Interviewer: The target is small ribosomal subunit protein bS6 from Planctomycetota: MAATVYEGMFILDSNHYARNPSGVSGKIEKMIQDRGGEILASRLWVEQKLAYPIEDHKKGTYWLTYFRMTGEQLKPLNRDCQLNEDVLRQLILKVDQRLVDTLVSHALGESTSTEEPAAEEGAEAAPAAVATEG

The starting antibody Fv is: VH: QVQLVQSGAEVKKPGASVKVSCKASGYNFGDYLIHWVRQAPGQGLEWMGYIHAGMALIKYNEKFRGKATMTSDTSASTAYMELSSLRSDDTAVYYCARPENVFEPAKYWGQGTTVTVSS VL: DIVMTQSPSTLSASVGDRVTITCKASQDISDDLAWYQQKPGKAPKLLISDASSLQSGVPSRFSGSGSGTEFTLTISSLQPDDFATYFCQQDYGSPPTFGQGTKLEIK

Where do they meet?

Designer: The heavy chain covers a sheet bearing target M9, I11, R89, L91 and L93, and reaches helical L74 and the target's tail. The light chain meets target K94 through R98. Numbering is sequential along each chain, not by an antibody scheme. All structures and outcomes here are computed predictions, not measurements.

Interviewer: Which way does heavy M55F move binding?

Designer: Predicted binding improves, making this candidate the incumbent, the best so far. In CDR-H2, methionine rests against target M9, I11, R89, Q90 and L91. Phenylalanine keeps those neighbours and trades a backbone hydrogen bond to target Y62 for packing. A rigid ring probably fills this largely hydrophobic patch better.

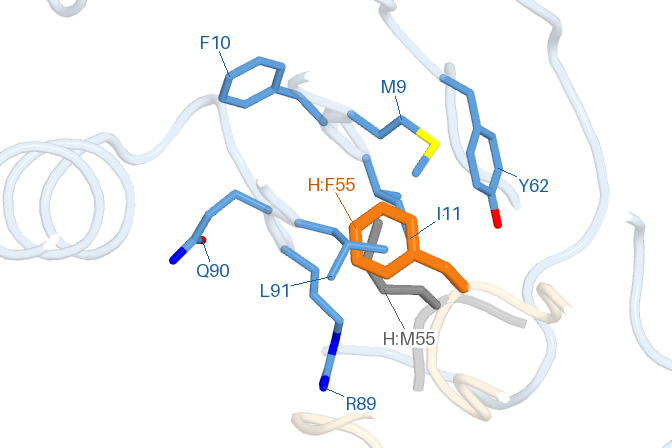
Heavy M55F, old side chain gray and new orange, with target M9, I11, Y62 and L91 in blue. In every panel, a dashed line is a polar contact in that particular model; the description keeps to bonds found in a majority of the models.

Interviewer: Does heavy F55L with light G93R gain or lose affinity?

Designer: It loses a great deal of predicted affinity. No reliable pose emerges. Leucine removes the ring from the sheet, while arginine replaces a CDR-L3 glycine that grazes target D96 and R98. Lost packing or crowding could be responsible; the pair doesn't separate them.

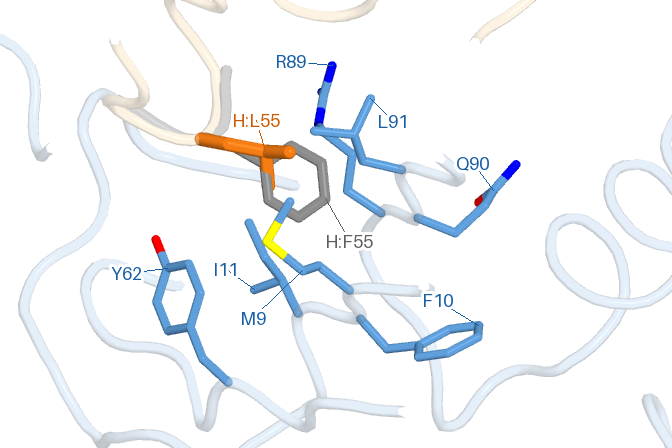
Heavy F55L overlaid on the incumbent's pose, near target M9, I11, Y62 and L91.

Interviewer: Does heavy F55S damage binding?

Designer: It does; modelled binding suffers severely. The complex can't be placed with confidence. Small, polar serine presumably cannot cover target M9, I11 and L91 as phenylalanine does.

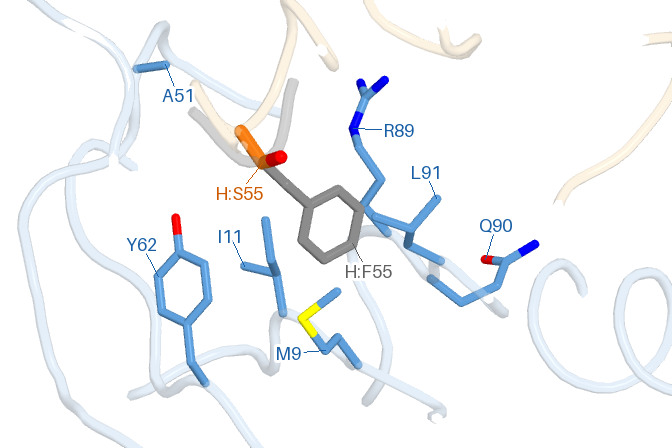
Heavy F55S overlaid on the incumbent's pose, near target M9, I11 and L91.

Interviewer: What direction does heavy G30A take?

Designer: Predicted binding stays about level, so the incumbent stands. This CDR-H1 glycine skims target Y52 and R89, and alanine only brushes R89. The added methyl seems to find little to hold.

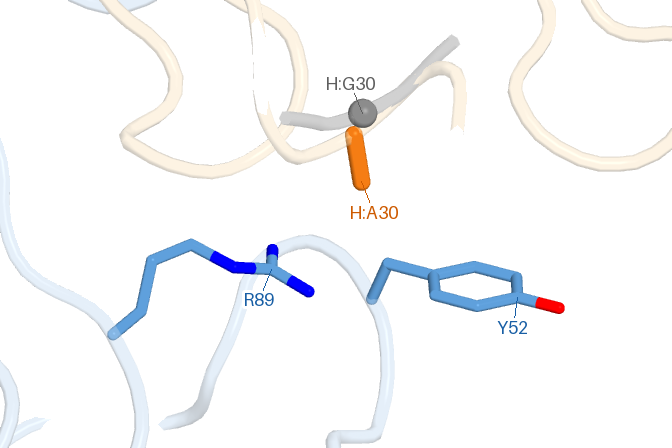
Heavy G30A beside target Y52 and R89.

Interviewer: Is affinity gained or lost with light D50W?

Designer: A gain is predicted, and this becomes the incumbent. The CDR-L2 aspartate lies against target M1 alone, whereas tryptophan also reaches G71 and K94. Its broad ring plausibly buries more surface, and lysine's long hydrocarbon stem suits an aromatic neighbour. Heavy F55 meanwhile loses its packing with target Y62.

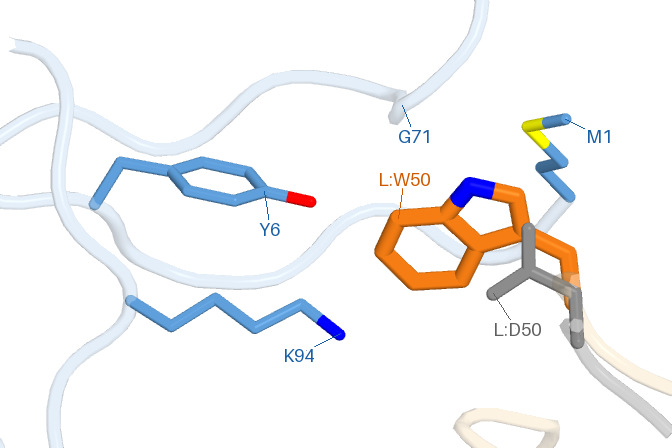
Light D50W among target M1, Y6, G71 and K94.

Interviewer: Is heavy A56G with light W50D harmful?

Designer: It is; computed binding suffers. Heavy position 56 loses its backbone hydrogen bond with target A126, and light position 50 keeps only M1. Giving up the favourable tryptophan could explain the decline, leaving glycine's share uncertain.

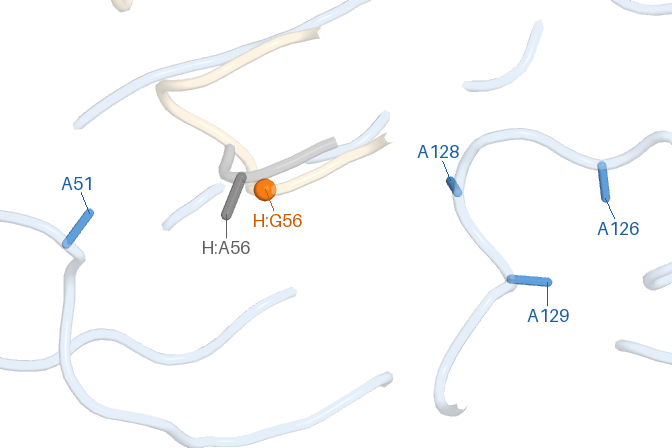
Heavy A56G near target A51, A126, A128 and A129.

Interviewer: With light W50 in place, does heavy G30A shift binding?

Designer: No clear shift is predicted, and the mutation is left out. Alanine now settles against target Y52 and heavy N101 gains packing with target K75, but light W50 loses target G71. These changes may offset one another.

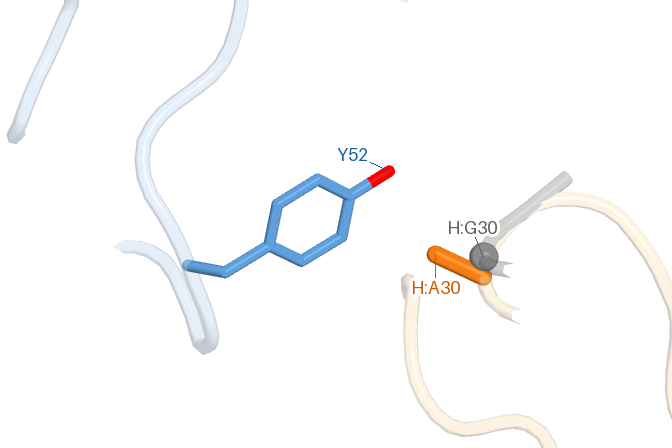
Heavy G30A beside target Y52.

Interviewer: Does heavy I58R raise or lower affinity?

Designer: Neither, by prediction. Isoleucine makes a backbone hydrogen bond with target E124 and leans on A126 and A129. Arginine holds no steady contact, and the salt bridge from heavy R65 to target E124 also goes. That suggests these tail contacts contribute little.

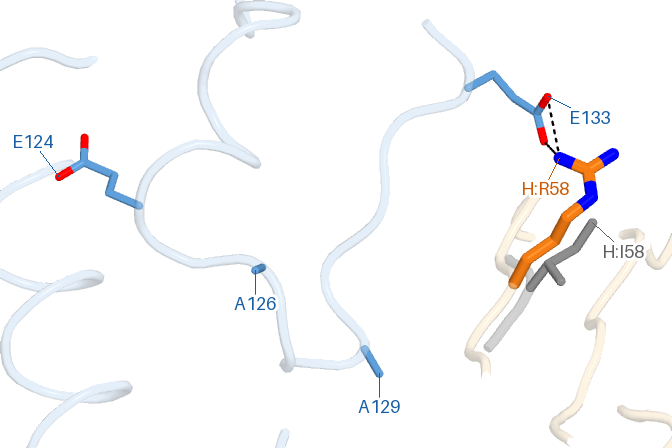
Heavy I58R with target E124, A126, A129 and E133.

Interviewer: Does heavy E104D with light W50D hurt binding?

Designer: Yes, predicted binding weakens. The CDR-H3 glutamate forms a salt bridge with target K75 that the shorter aspartate doesn't make. Light D50 merely grazes target K94, where tryptophan covers M1, G71 and K94. New contacts elsewhere don't compensate, and the salt bridge's value can't be separated from the tryptophan's.

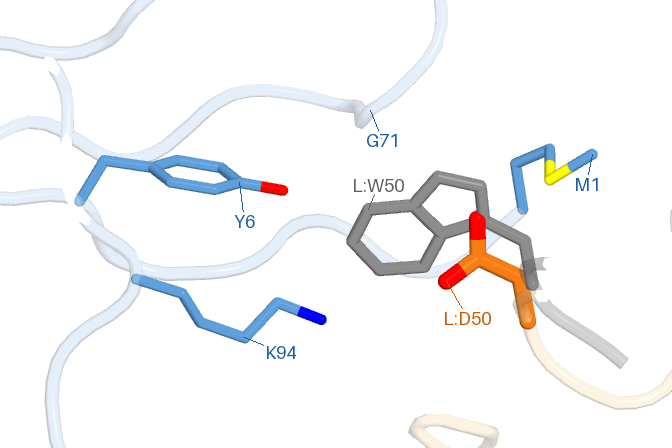
Light W50D among target M1, Y6, G71 and K94.

Interviewer: Which way does binding go with heavy I58L?

Designer: Modelled binding is essentially unchanged, so isoleucine stays. Leucine retains the backbone bond to target E124 and lies along E124 through P127, releasing A129. Rearranging the tail contacts again appears to matter little.

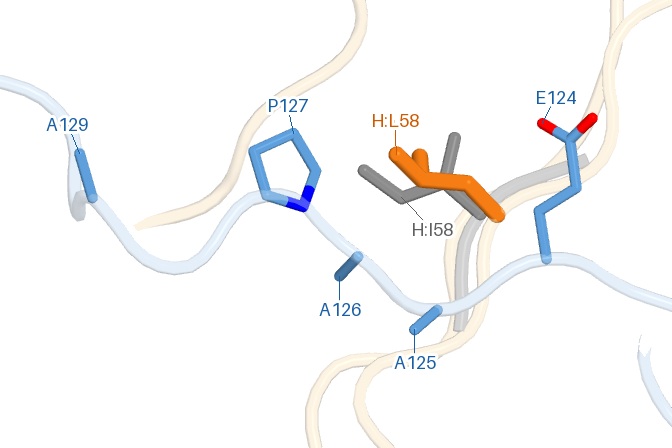
Heavy I58L along target E124, A125, A126 and P127.

Interviewer: Does heavy I58L with heavy N101S gain or lose affinity?

Designer: It loses predicted affinity. Leucine sits much as before. In CDR-H3, asparagine hydrogen-bonds to target N78, whereas the shorter serine only skims K75 and N78. Since heavy I58L alone is neutral, the lost bond to the helix is the likely cause.

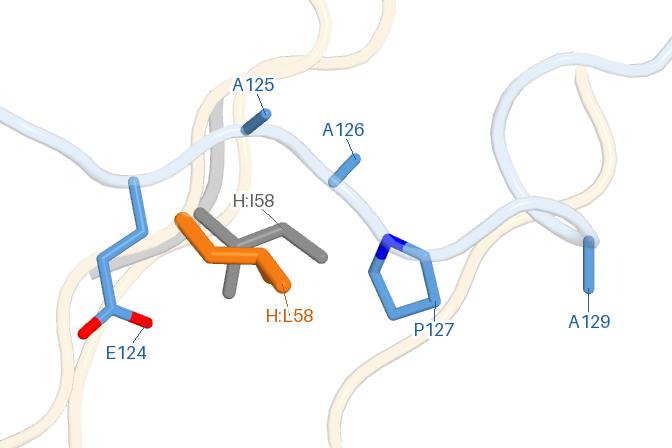
Heavy I58L near target E124, A126, P127 and A129.

Interviewer: Does heavy L57E impair binding?

Designer: It does, drastically, in the prediction. No dependable pose remains. This CDR-H2 leucine only lightly touches target M9, L91, L93, E124 and A126, so lost packing explains little. More likely, a negative charge is costly beside hydrophobic residues and another glutamate.

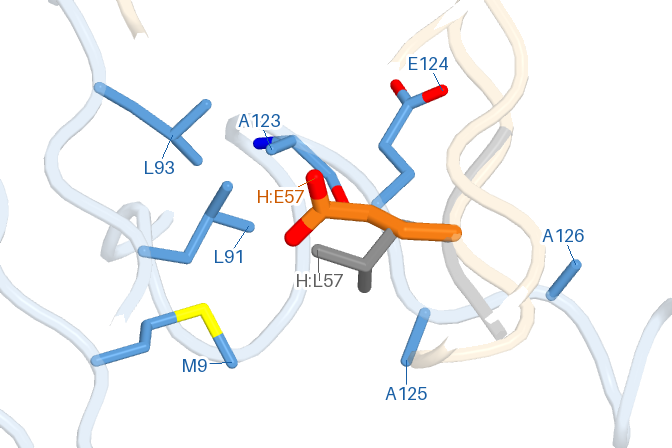
Heavy L57E overlaid on the incumbent's pose, near target M9, L91, L93 and E124.

Interviewer: Does light S94Q move binding up or down?

Designer: No real movement is expected, and serine stays. Both residues make backbone hydrogen bonds to target D96 and R98, and glutamine adds packing against D96. The main chain seems to do the work at this CDR-L3 position.

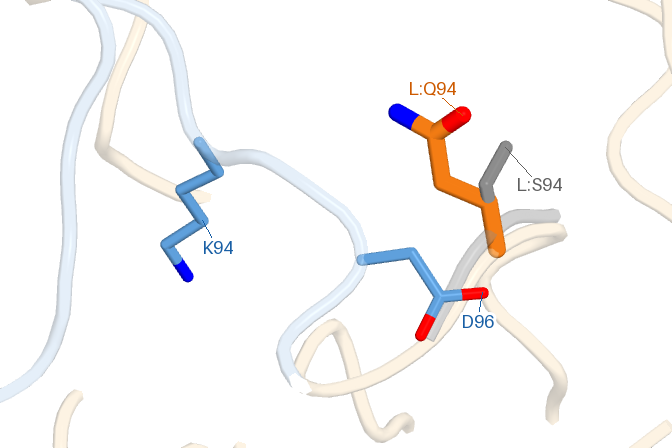
Light S94Q beside target K94 and D96.

Interviewer: What happens to affinity with heavy G54Y?

Designer: Neither gain nor loss is predicted, so glycine remains. It brushes target I11 and Y52, while tyrosine rests against Y52, I54 and R89. There is apparently room for a ring, but the contacts don't explain why it earns nothing.

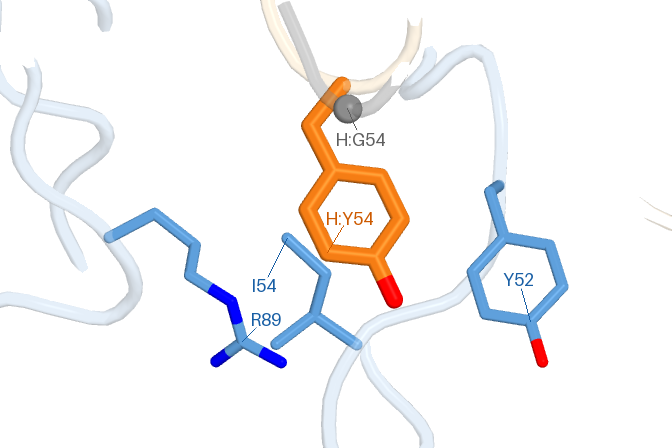
Heavy G54Y with target Y52, I54 and R89.

Interviewer: Does heavy F103W damage binding?

Designer: It doesn't; predicted binding improves, giving a new incumbent. The CDR-H3 phenylalanine contacts target L74, K75 and I92. Tryptophan keeps these and adds Y6, N78 and K94, although light W50 lets go of K94. The larger ring probably fills the space between helix and sheet more completely.

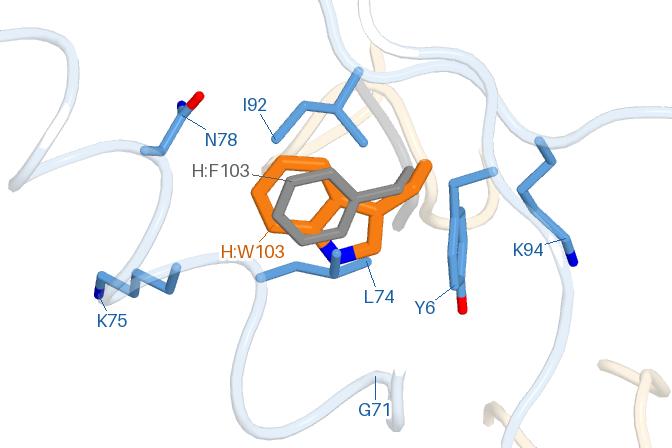
Heavy F103W among target Y6, L74, K75, N78, I92 and K94.

Interviewer: In which direction does light D91Y send binding?

Designer: Modelled binding deteriorates sharply. The CDR-L3 aspartate lies against target K94 and forms a salt bridge with it; with tyrosine there is no trustworthy pose. Losing the charge, adding bulk, or both could be responsible.

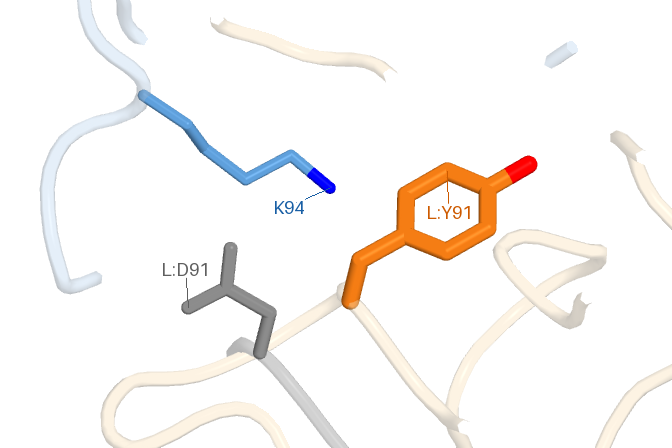
Light D91Y overlaid on the incumbent's pose, beside target K94.

Interviewer: Does heavy G30A with heavy V102N gain or lose affinity?

Designer: It gains predicted affinity and becomes the incumbent. Alanine settles on target Y52, while asparagine contacts L91 as valine does. Heavy L33, heavy L57 and light D32 gain packing with target L93, M9 and K94 respectively. Heavy W103 and light D91 lose their hold on K94, salt bridge included. Heavy G30A is neutral in earlier backgrounds, which points toward heavy V102N or the combination, but no candidate isolates the asparagine, and its contacts don't explain the gain.

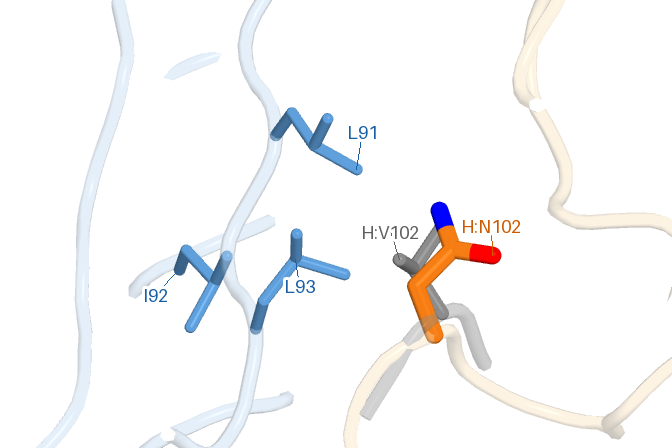
Heavy V102N beside target L91, I92 and L93.

Interviewer: Which design is best overall?

Designer: That last candidate, predicted to bind far better than the start. It carries heavy G30A, M55F, V102N and F103W, plus light D50W.

Its sequence is: VH: QVQLVQSGAEVKKPGASVKVSCKASGYNFADYLIHWVRQAPGQGLEWMGYIHAGFALIKYNEKFRGKATMTSDTSASTAYMELSSLRSDDTAVYYCARPENNWEPAKYWGQGTTVTVSS VL: DIVMTQSPSTLSASVGDRVTITCKASQDISDDLAWYQQKPGKAPKLLISWASSLQSGVPSRFSGSGSGTEFTLTISSLQPDDFATYFCQQDYGSPPTFGQGTKLEIK

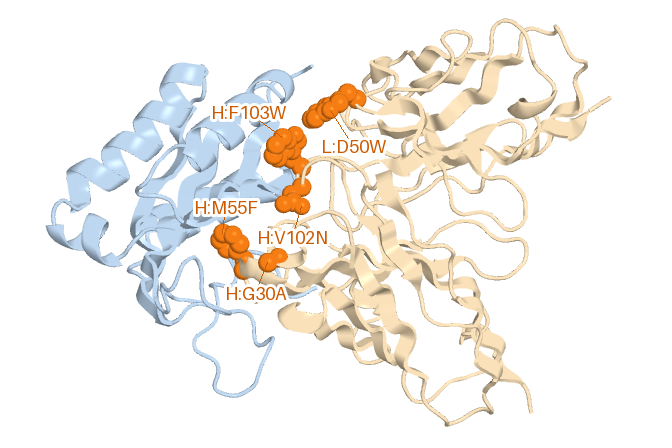
The final complex, target pale blue and binder pale orange, with side chains that differ from the start as orange spheres.

Interviewer: What does this target want from a binder?

Designer: The predictions favor aromatic side chains at three places: phenylalanine at heavy 55 over target M9, I11 and L91, tryptophan at heavy 103 between helix and sheet, and tryptophan at light 50 by target M1 and G71. They also favor heavy A30 paired with heavy N102, and keeping asparagine at heavy 101.

Polar contacts surround that core. Heavy D31 and light D32 form salt bridges with target R89 and K94 respectively, while light Y92 and S94 make backbone hydrogen bonds along target D96 through R98.

The predictions argue against a small polar residue at heavy 55, an acid at heavy 57, and tyrosine in place of light D91. Extra contact alone is no guarantee: a ring at heavy 54, a longer side chain at light 94 and different packing along the target's tail all leave predicted binding about where it is.